# Substitutions in a minibinder against a DeoC/LacD family aldolase

The binder covered a mostly helical surface on a DeoC/LacD family aldolase from Corynebacterium camporealensis. Small and nonpolar side chains lay there among charged ones, with loops at the edges. All structures and binding effects described here were computed, not measured.

Target sequence: MLNLLLADAPTITQRANGAEVLVAPTYISAAAAAGATRIVTVAGYPTGRHHSLIKASEARLAVQMGADEVWVSVDDTIDDANHLLADLVTIREACPNPAKLGLLYTEAALKPAEQAGFDVIITQPGEESPETELHTVEFPDGA

Starting binder, 74 residues: HRRRTLPEARRSVERFFEAMDAYVASNGGRMSPEDRAVEIFFIELMIERLEELDEPEAEELLRLLRERLAELRQ

Predicted complex (target, then binder):
């Protein structure tokens, strides 16, 4: 997976053809037009400190524009499982299947994400893999 | 995109309200303006999903969601 989160449209056009890419939400159409084979984006990244309806709307629009998967951040200062579950269920329901949702991992949000029907857990480089039945991937290094 | 099924939609509604109600209870029974806005958004989203299903069996869940929405908008 090519990490193109900070890439501009010319760079995406040059590099995305035939690739699985991680792009900013506003560049999904550019990645699709460039011939990306799989498009992953983010919602509420990096801080997760956005209202649930804003993150849900960002994720919903991303899927409508052609994203195959959306990686969601949560506020890492929140450890209330019920608050996190309500947040993640809202985002899940904004993005009906087959679109996949990933949690940018926090310990507090792991169980809520499983309960909300998330598909993927994204860990940082060097982070121990969490105990989960969900597919786990490492966040790609920046190019 | 695969459509949501009625059992999946019912499950999401149950989980959301169980979580939100428990959170509000743990917070002294107070619902912030933000919590109210999130709940309204979720209800409207689920009404949209259930109406897209266009199944007779969804009518009871639609009725419950519409009642909850009216309560939030008092």
């Amino acid at each position: 997976m090519l990490n193109l989160l900070l890439a501009d449209a010319p760079t995406i056009t040059q590099r995305a053809n035939g690739a699985e890419v991680l792009v900013a939400p506003t560049y999904i159409s550019a990645a699709a037009a460039a011939g990306a084979t799989r498009i992953v984006t983010v919602a509420g990244y990096p801080t997760g400190r956005h209202h649930s309806l804003i993150k849900a709307s960002e994720a919903r629009l991303a899927v409508q524009m052609g994203a195959d998967e959306v990686w969601v951040s949560v506020d890492d200062t929140i450890d209330d499982a019920n608050h996190l579950l309500a947040d993640l269920v809202t985002i899940r329901e904004a993005c009906p299947n087959p679109a996949k949702l990933g949690l940018l991992y926090t310990e507090a949000a792991l169980k809520p994400a499983e309960q909300a029907g998330f598909d993927v857990i994204i860990t940082q480089p060097g982070e121990e893999s969490p105990e989960t039945e969900l597919h786990t991937v490492e966040f790609p290094d920046g190019a | 995109h695969r459509r949501r099924t009625l059992p999946e939609a019912r499950r999401s509604v149950e989980r959301f309200f169980e979580a939100m109600d428990a959170y509000v209870a743990s917070n002294g029974g107070r619902m912030s303006p933000e919590d109210r806005a999130v709940e309204i958004f979720f209800i409207e989203l689920m009404i949209e999903r259930l109406e897209e299903l266009d199944e007779p069996e969804a009518e009871e869940l639609l009725r419950l969601l519409r009642e909850r929405l009216a309560e939030l908008r008092q």

In the starting model, the binder's first helix laid F16, A19 and Y23 along the target stretch from D80 to A86. Its second helix set F41, F42 and L45 against a patch formed by target L53, A56, V89, T90, E93 and A94, while binder E48 and R49 lay near target R60. The binder's N-terminal loop reached target N97.

Each round made substitutions in the parent, meaning the best design so far, and was compared with it. Substitutions always name binder residues.

## Round 1: Y23→T/F42→L

When Y23→T/F42→L was applied, predicted binding went down. In the parent, Y23 on the first helix rested against target D80 and H83, and F42 on the second covered target V89, T90 and E93. The variant could not be placed reliably, so its contacts were unknown. Losing broad aromatic surfaces may have mattered, but the substitutions could not be separated. The parent stayed.

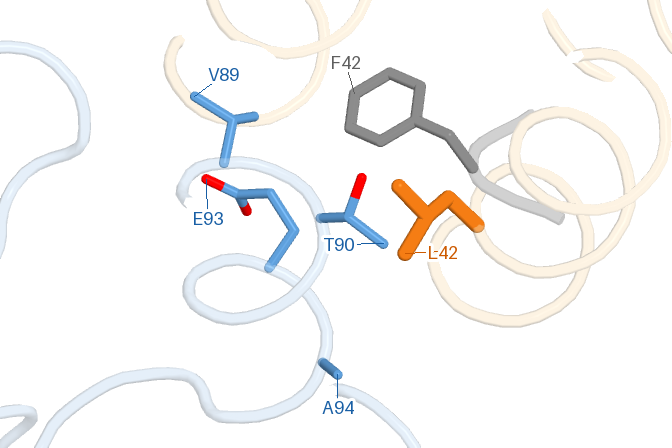
F42→L beside target V89, T90, E93 and A94, with the old side chain gray, the new one orange and target residues blue. Each close-up shows one of several predicted models, with close polar atoms joined by dashes; some don't hold up in repeat predictions, and the text doesn't count them.

## Round 2: Y23→N/F42→N/E48→W

With Y23→N/F42→N/E48→W present, the binder's predicted hold loosened, and the parent was kept. The same aromatic positions became small and polar, while tryptophan removed the charge that paired E48 with target R60. No dependable complex emerged. Asparagine would be a poor cover for nonpolar surface such as target V89, although any of these changes could have contributed.

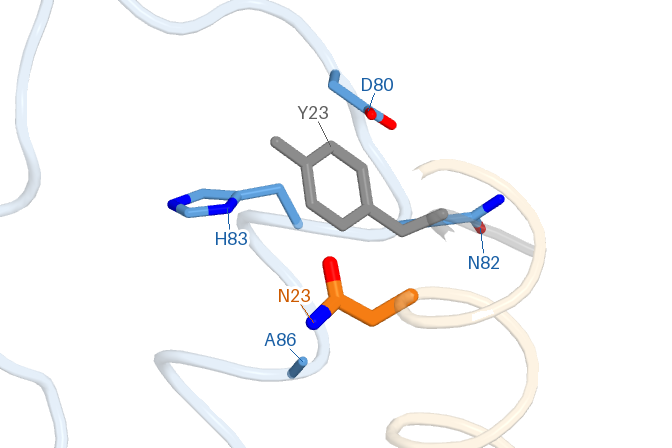
Y23→N with target D80, N82, H83 and A86.

## Round 3: F41→S/R49→E

Evaluating F41→S/R49→E suggested poorer binding, so neither was kept. F41 had bridged target L53, A56 and T90, a span that serine is too short to cover. R49 had touched target P96 and sat near the like charge of target R60. The variant's position on the target was too uncertain to show what either replacement did.

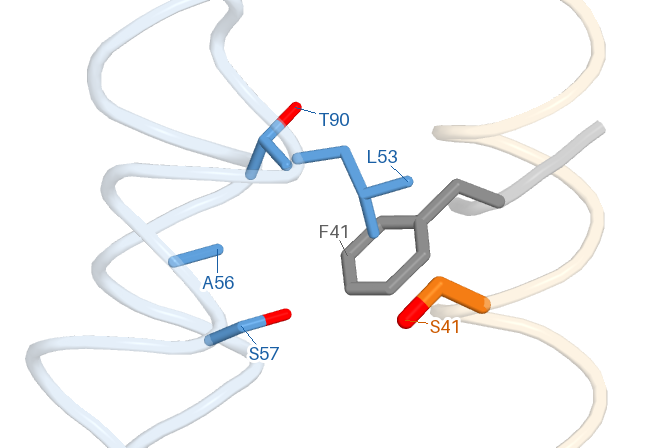
F41→S with target L53, A56, S57 and T90.

## Round 4: R49→E

Carrying R49→E alone, the binder formed a predicted interaction far stronger than the parent's. Glutamate gave up the contact with target P96 but formed a salt bridge with target R60, plausibly turning repulsion into attraction. The interface also shifted: binder R4 and E8 gained hydrogen bonds to the target's E93 backbone and N97, respectively, while binder F16 and A19 lost contact with target A86 and N82.

This variant became the parent. It also pointed to F41→S as the damaging substitution in round 3.

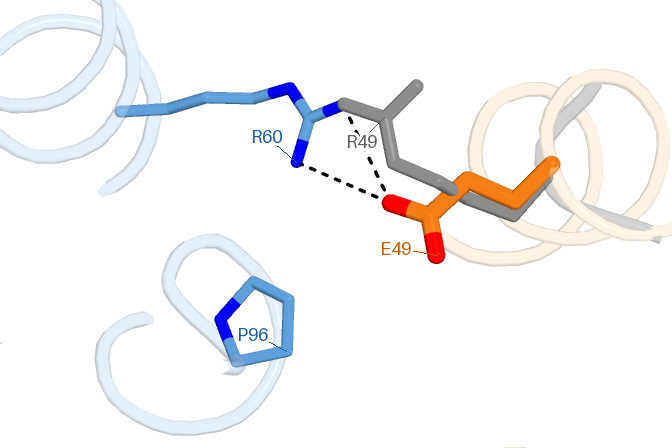
R49→E with target R60 and P96, the old binder laid onto the new pose.

## Round 5: V38→K/E49→R

The modeled complex suggested that V38→K/E49→R tightened binding, and this became the parent. V38, on the second helix, had touched target L53 and T90. The longer, charged lysine hydrogen-bonded to target H83 and formed a salt bridge with target D87. Restored R49 again faced target R60, but hydrogen-bonded to the target's E93 backbone. Binder F16 and A19 regained their lost contacts.

This design differed from the start only by V38→K, which therefore accounted for the predicted gain over the start. K38 together with E49 went untested.

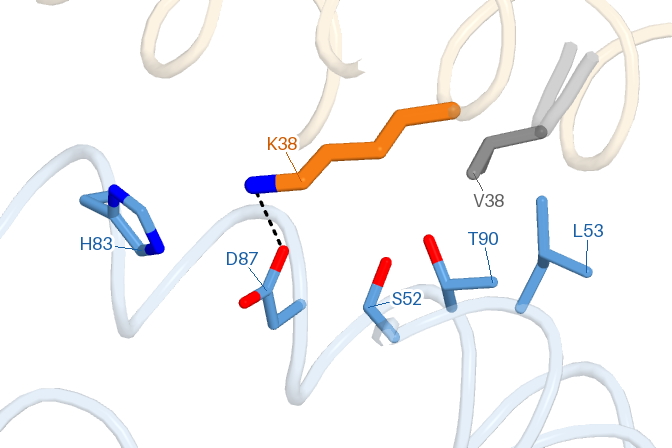
V38→K with target S52, L53, H83, D87 and T90.

## Round 6: A37→W/K38→L/F42→Y

Once A37→W/K38→L/F42→Y was applied, predicted binding fell sharply, and the parent stayed. L38 rested against target S52 and T90 but could not reproduce lysine's bonds to target H83 and D87. W37 only grazed target L53, as alanine had, and Y42 kept phenylalanine's partners. Losing the lysine's polar contacts was a plausible cause, though a cost from the tryptophan's bulk or the tyrosine's hydroxyl could not be excluded.

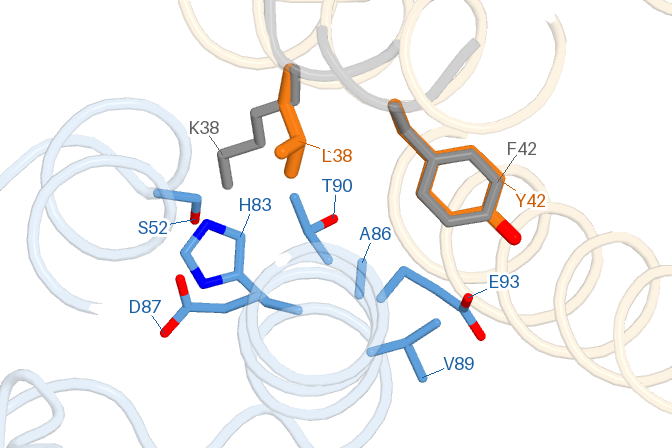
F42→Y and K38→L with target S52, H83, A86, D87, V89, T90 and E93.

## Round 7: F41→N/L45→F/R49→P

With F41→N/L45→F/R49→P present, the predicted hold loosened greatly, and the variant was dropped without yielding a trustworthy complex. Asparagine removed the ring covering target L53, A56 and T90. Phenylalanine added bulk where L45 met target E93 and A94. Proline removed R49's hydrogen bond to the target backbone and, lacking an amide hydrogen, could have distorted the second helix. Each was a possible liability.

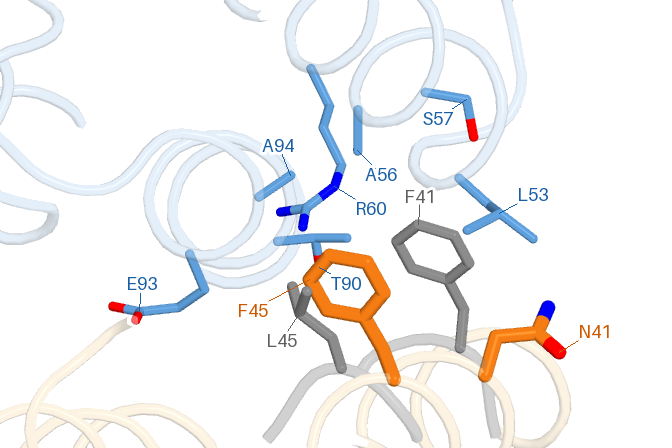
L45→F and F41→N with target L53, A56, S57, R60, T90, E93 and A94.

## Round 8: A22→G/L45→M

Evaluating A22→G/L45→M suggested poorer binding, and the parent remained. Position 22, on the first helix, brushed target N82 before and after, and M45 met target E93 and A94 just as leucine had. Binder E48 lost its salt bridge to target R60. Glycine tends to destabilize helices and methionine is more flexible than leucine, but the contacts did not establish a cause.

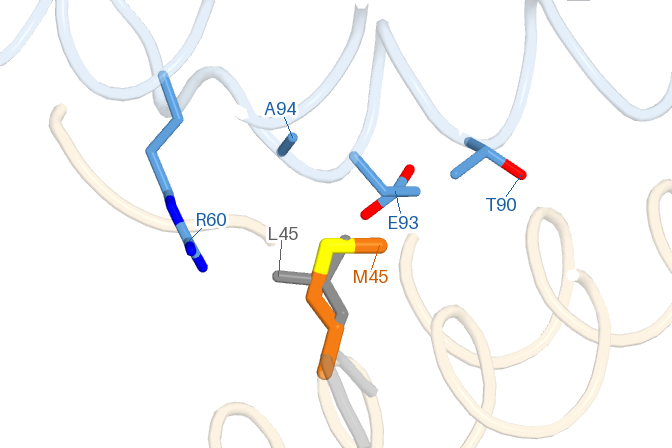
L45→M with target R60, T90, E93 and A94.

## Round 9: A22→S/F42→L

Carrying A22→S/F42→L, the binder formed a much weaker predicted interaction than the parent, which was retained. The variant had no reliable placement. A22 had made only glancing contact with target N82, whereas F42 covered target V89, T90 and E93. That made the loss of the ring the likelier explanation, consistent with round 1, though still not an isolated one.

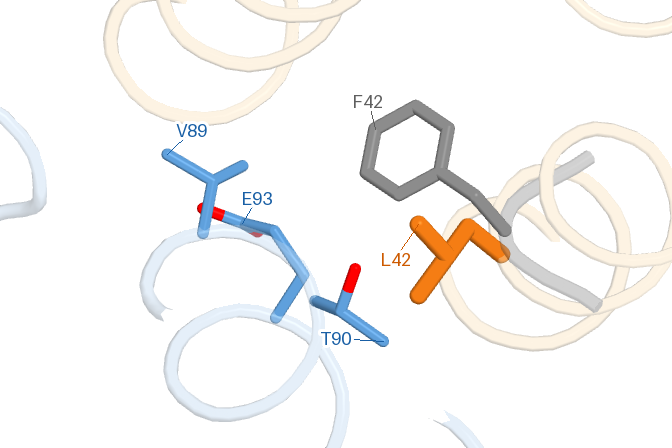
F42→L with target V89, T90 and E93.

## Round 10: H1→S

The modeled complex suggested that H1→S left binding about the same, so it was not adopted. At the tip of the binder's N-terminal loop, histidine had skimmed target N97 and P98, and serine settled against target P96. An exposed chain end can probably exchange such light contacts at little cost.

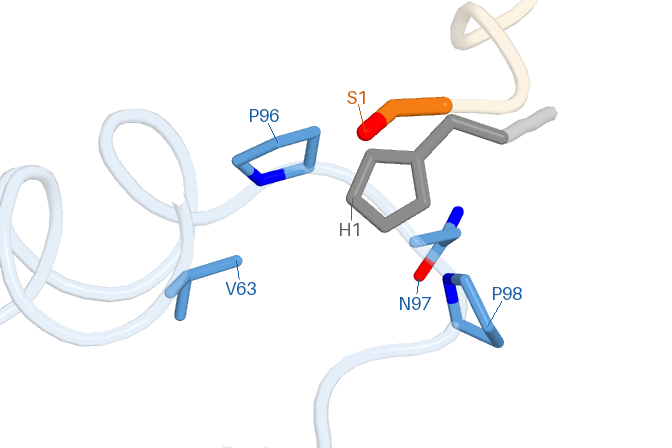
H1→S with target V63, P96, N97 and P98.

## Round 11: L64→V

When L64→V was applied, predicted binding stayed essentially flat, and the parent was unchanged. Position 64 lay on the binder's third helix, where neither leucine nor valine made lasting contact with the target. Shortening this nonpolar side chain apparently had little effect on the binding face.

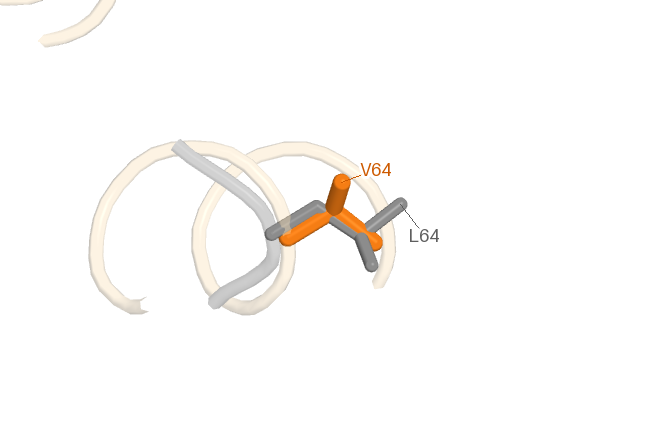
L64→V, with no target residue close enough to be drawn.

## Round 12: H1→S/S12→A

With H1→S/S12→A present, the predicted hold was about the same, and the parent stayed. S1 lightly touched target P96, N97 and P98. On the first helix, A12 lost serine's hydrogen bond to target E93 but still lay against that residue. Since H1→S alone had been neutral, the hydrogen bond seemed dispensable, perhaps because water competes well for exposed polar groups.

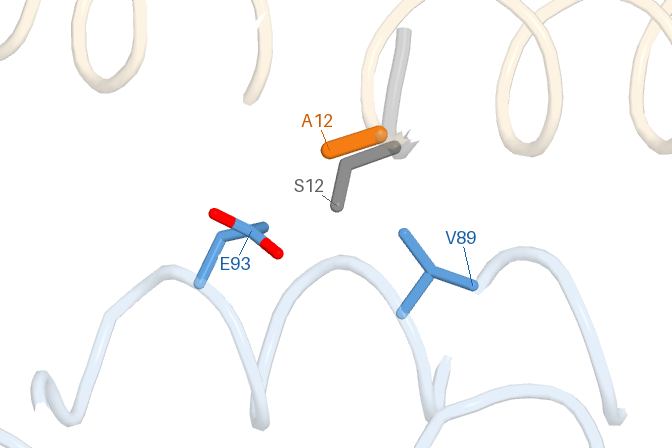
S12→A with target V89 and E93.

## Round 13: F16→H/F42→L/M46→K

Evaluating F16→H/F42→L/M46→K suggested much poorer binding, and none was carried forward. F16 had rested on target A86, while F42 and M46 both lay against target E93. Histidine made position 16 more polar, and leucine again removed the ring at 42. Lysine might in principle have paired with target E93, but the complex was too uncertain to show this or to apportion the loss.

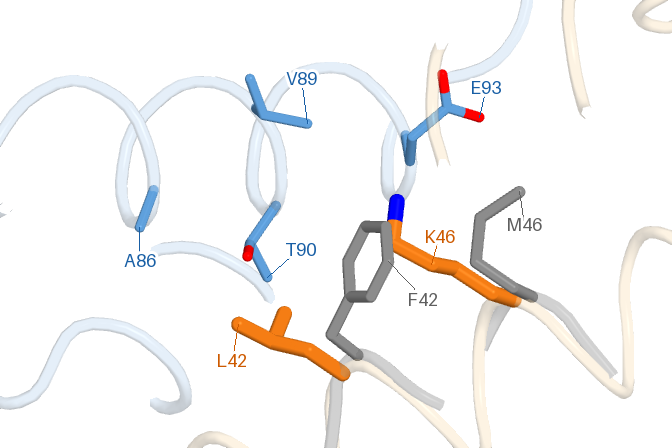
F42→L and M46→K with target A86, V89, T90 and E93, the variant laid onto the earlier design's pose.

## Round 14: A9→T/E18→G

Carrying A9→T/E18→G, the binder formed a stronger predicted interaction and became the parent. Both positions lay on the first helix, and neither touched the target consistently before or after. The contacts did not explain the gain, and neither substitution could be credited separately.

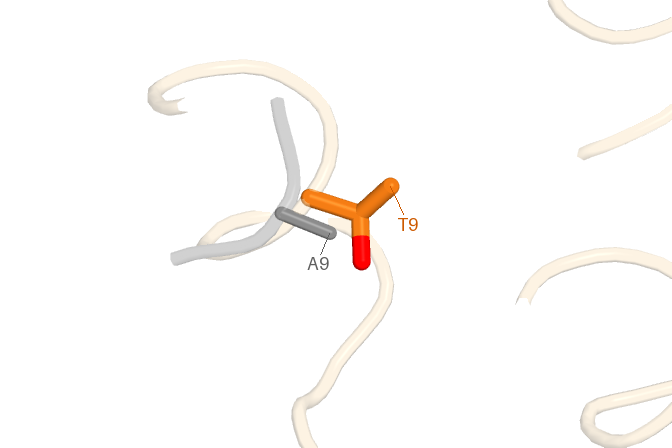
A9→T, with no target residue near enough to be shown.

## Round 15: A22→G/L45→M/E59→A

The modeled complex suggested that A22→G/L45→M/E59→A left binding about the same, so the parent stayed. G22 touched target N82 more lightly than alanine had, M45 extended from target A94 to T90 and E93, and position 59 on the third helix remained out of contact. Binder S26 gained a hydrogen bond to target D80, while binder K38 and E48 lost their salt bridges.

These changes may have offset one another. The cost predicted in round 8 did not recur, but both the parent and position 59 now differed.

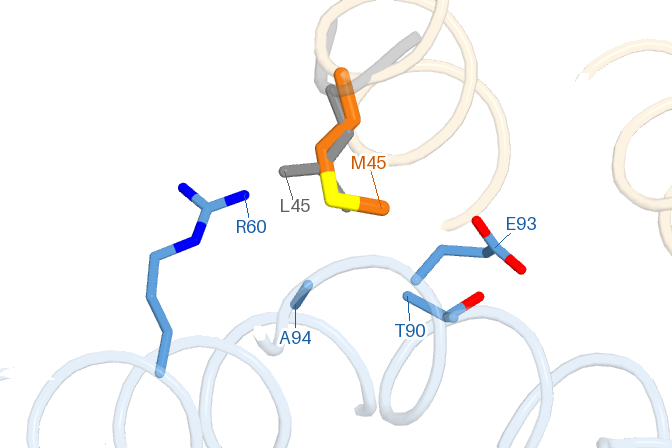
L45→M beside target R60, T90, E93 and A94.

## Round 16: R3→P/S12→A/N27→Q

When R3→P/S12→A/N27→Q was applied, predicted binding went up, and all were carried forward. A12 again stayed against target E93 without the hydrogen bond. Position 3 in the N-terminal loop and position 27 on the first helix had no persistent target contact in either design. Proline might have stiffened the loop, and alanine favors helices, but the contacts offered no explanation for the gain.

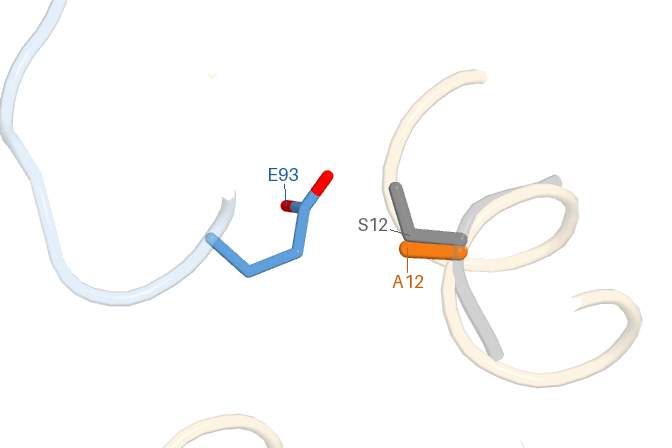
S12→A with target E93.

## Round 17: E48→L

With E48→L present, the predicted hold was about the same, and the parent was retained. Leucine abolished the salt bridge to target R60 and found no steady partner of its own. That bridge therefore seemed to contribute little here, which also made its loss a doubtful explanation for round 8.

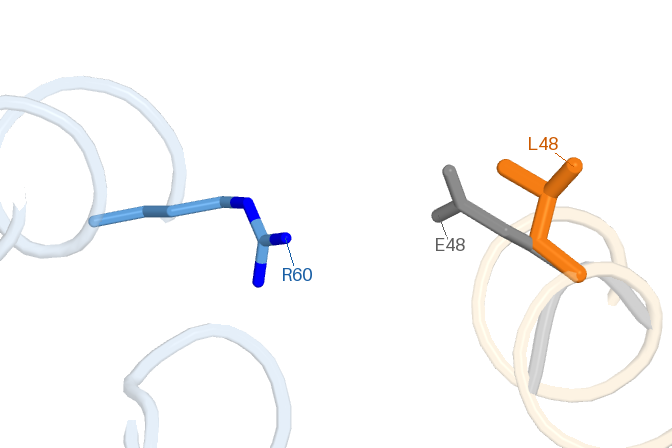
E48→L with target R60.

## The final design

The best design came from round 16 and was predicted to bind far better than the start, with a confidently modeled interface. It carried R3→P/A9→T/S12→A/E18→G/N27→Q/V38→K.

Final sequence: HRPRTLPETRRAVERFFGAMDAYVASQGGRMSPEDRAKEIFFIELMIERLEELDEPEAEELLRLLRERLAELRQ

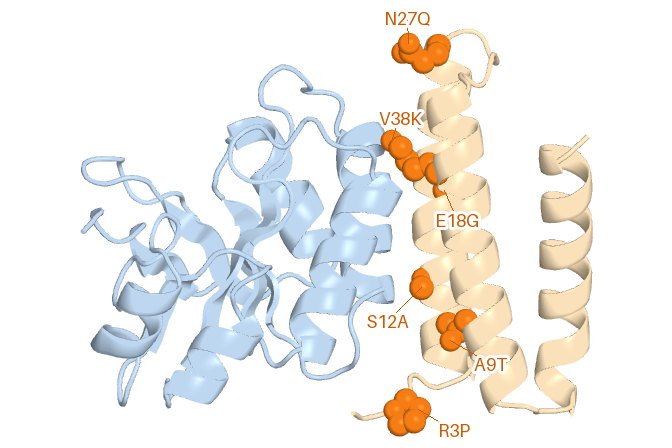
The whole final complex, with the target pale blue, the binder pale orange and side chains that differ from the start as orange spheres.

## What this target wants from a binder

The predictions favored aromatic, nonpolar side chains over the target's helical patch: binder F41 against target L53, A56 and T90, and binder F42 against target T90 and E93, with L45 alongside. Every variant replacing either phenylalanine had weaker predicted binding, although each included other substitutions. Binder F16 and Y23 covered the target stretch from D80 to A86, with thinner evidence for keeping their rings. Binder R2, R4 and R15 added hydrogen bonds to the target backbone but were never varied.

At binder position 38, the predictions favored lysine over valine. It could reach target H83 and D87, though in the final model it lay against target S52 instead, leaving the mechanism uncertain. At position 49, glutamate facing target R60 was strongly favored in the starting design, while the final design used arginine to engage target E93. Binder positions 1, 12, 48 and 64 tolerated the changes tried.

The predictions argued against small or polar replacements for the interface aromatics and, less directly, against leucine at 38 or proline within the second helix.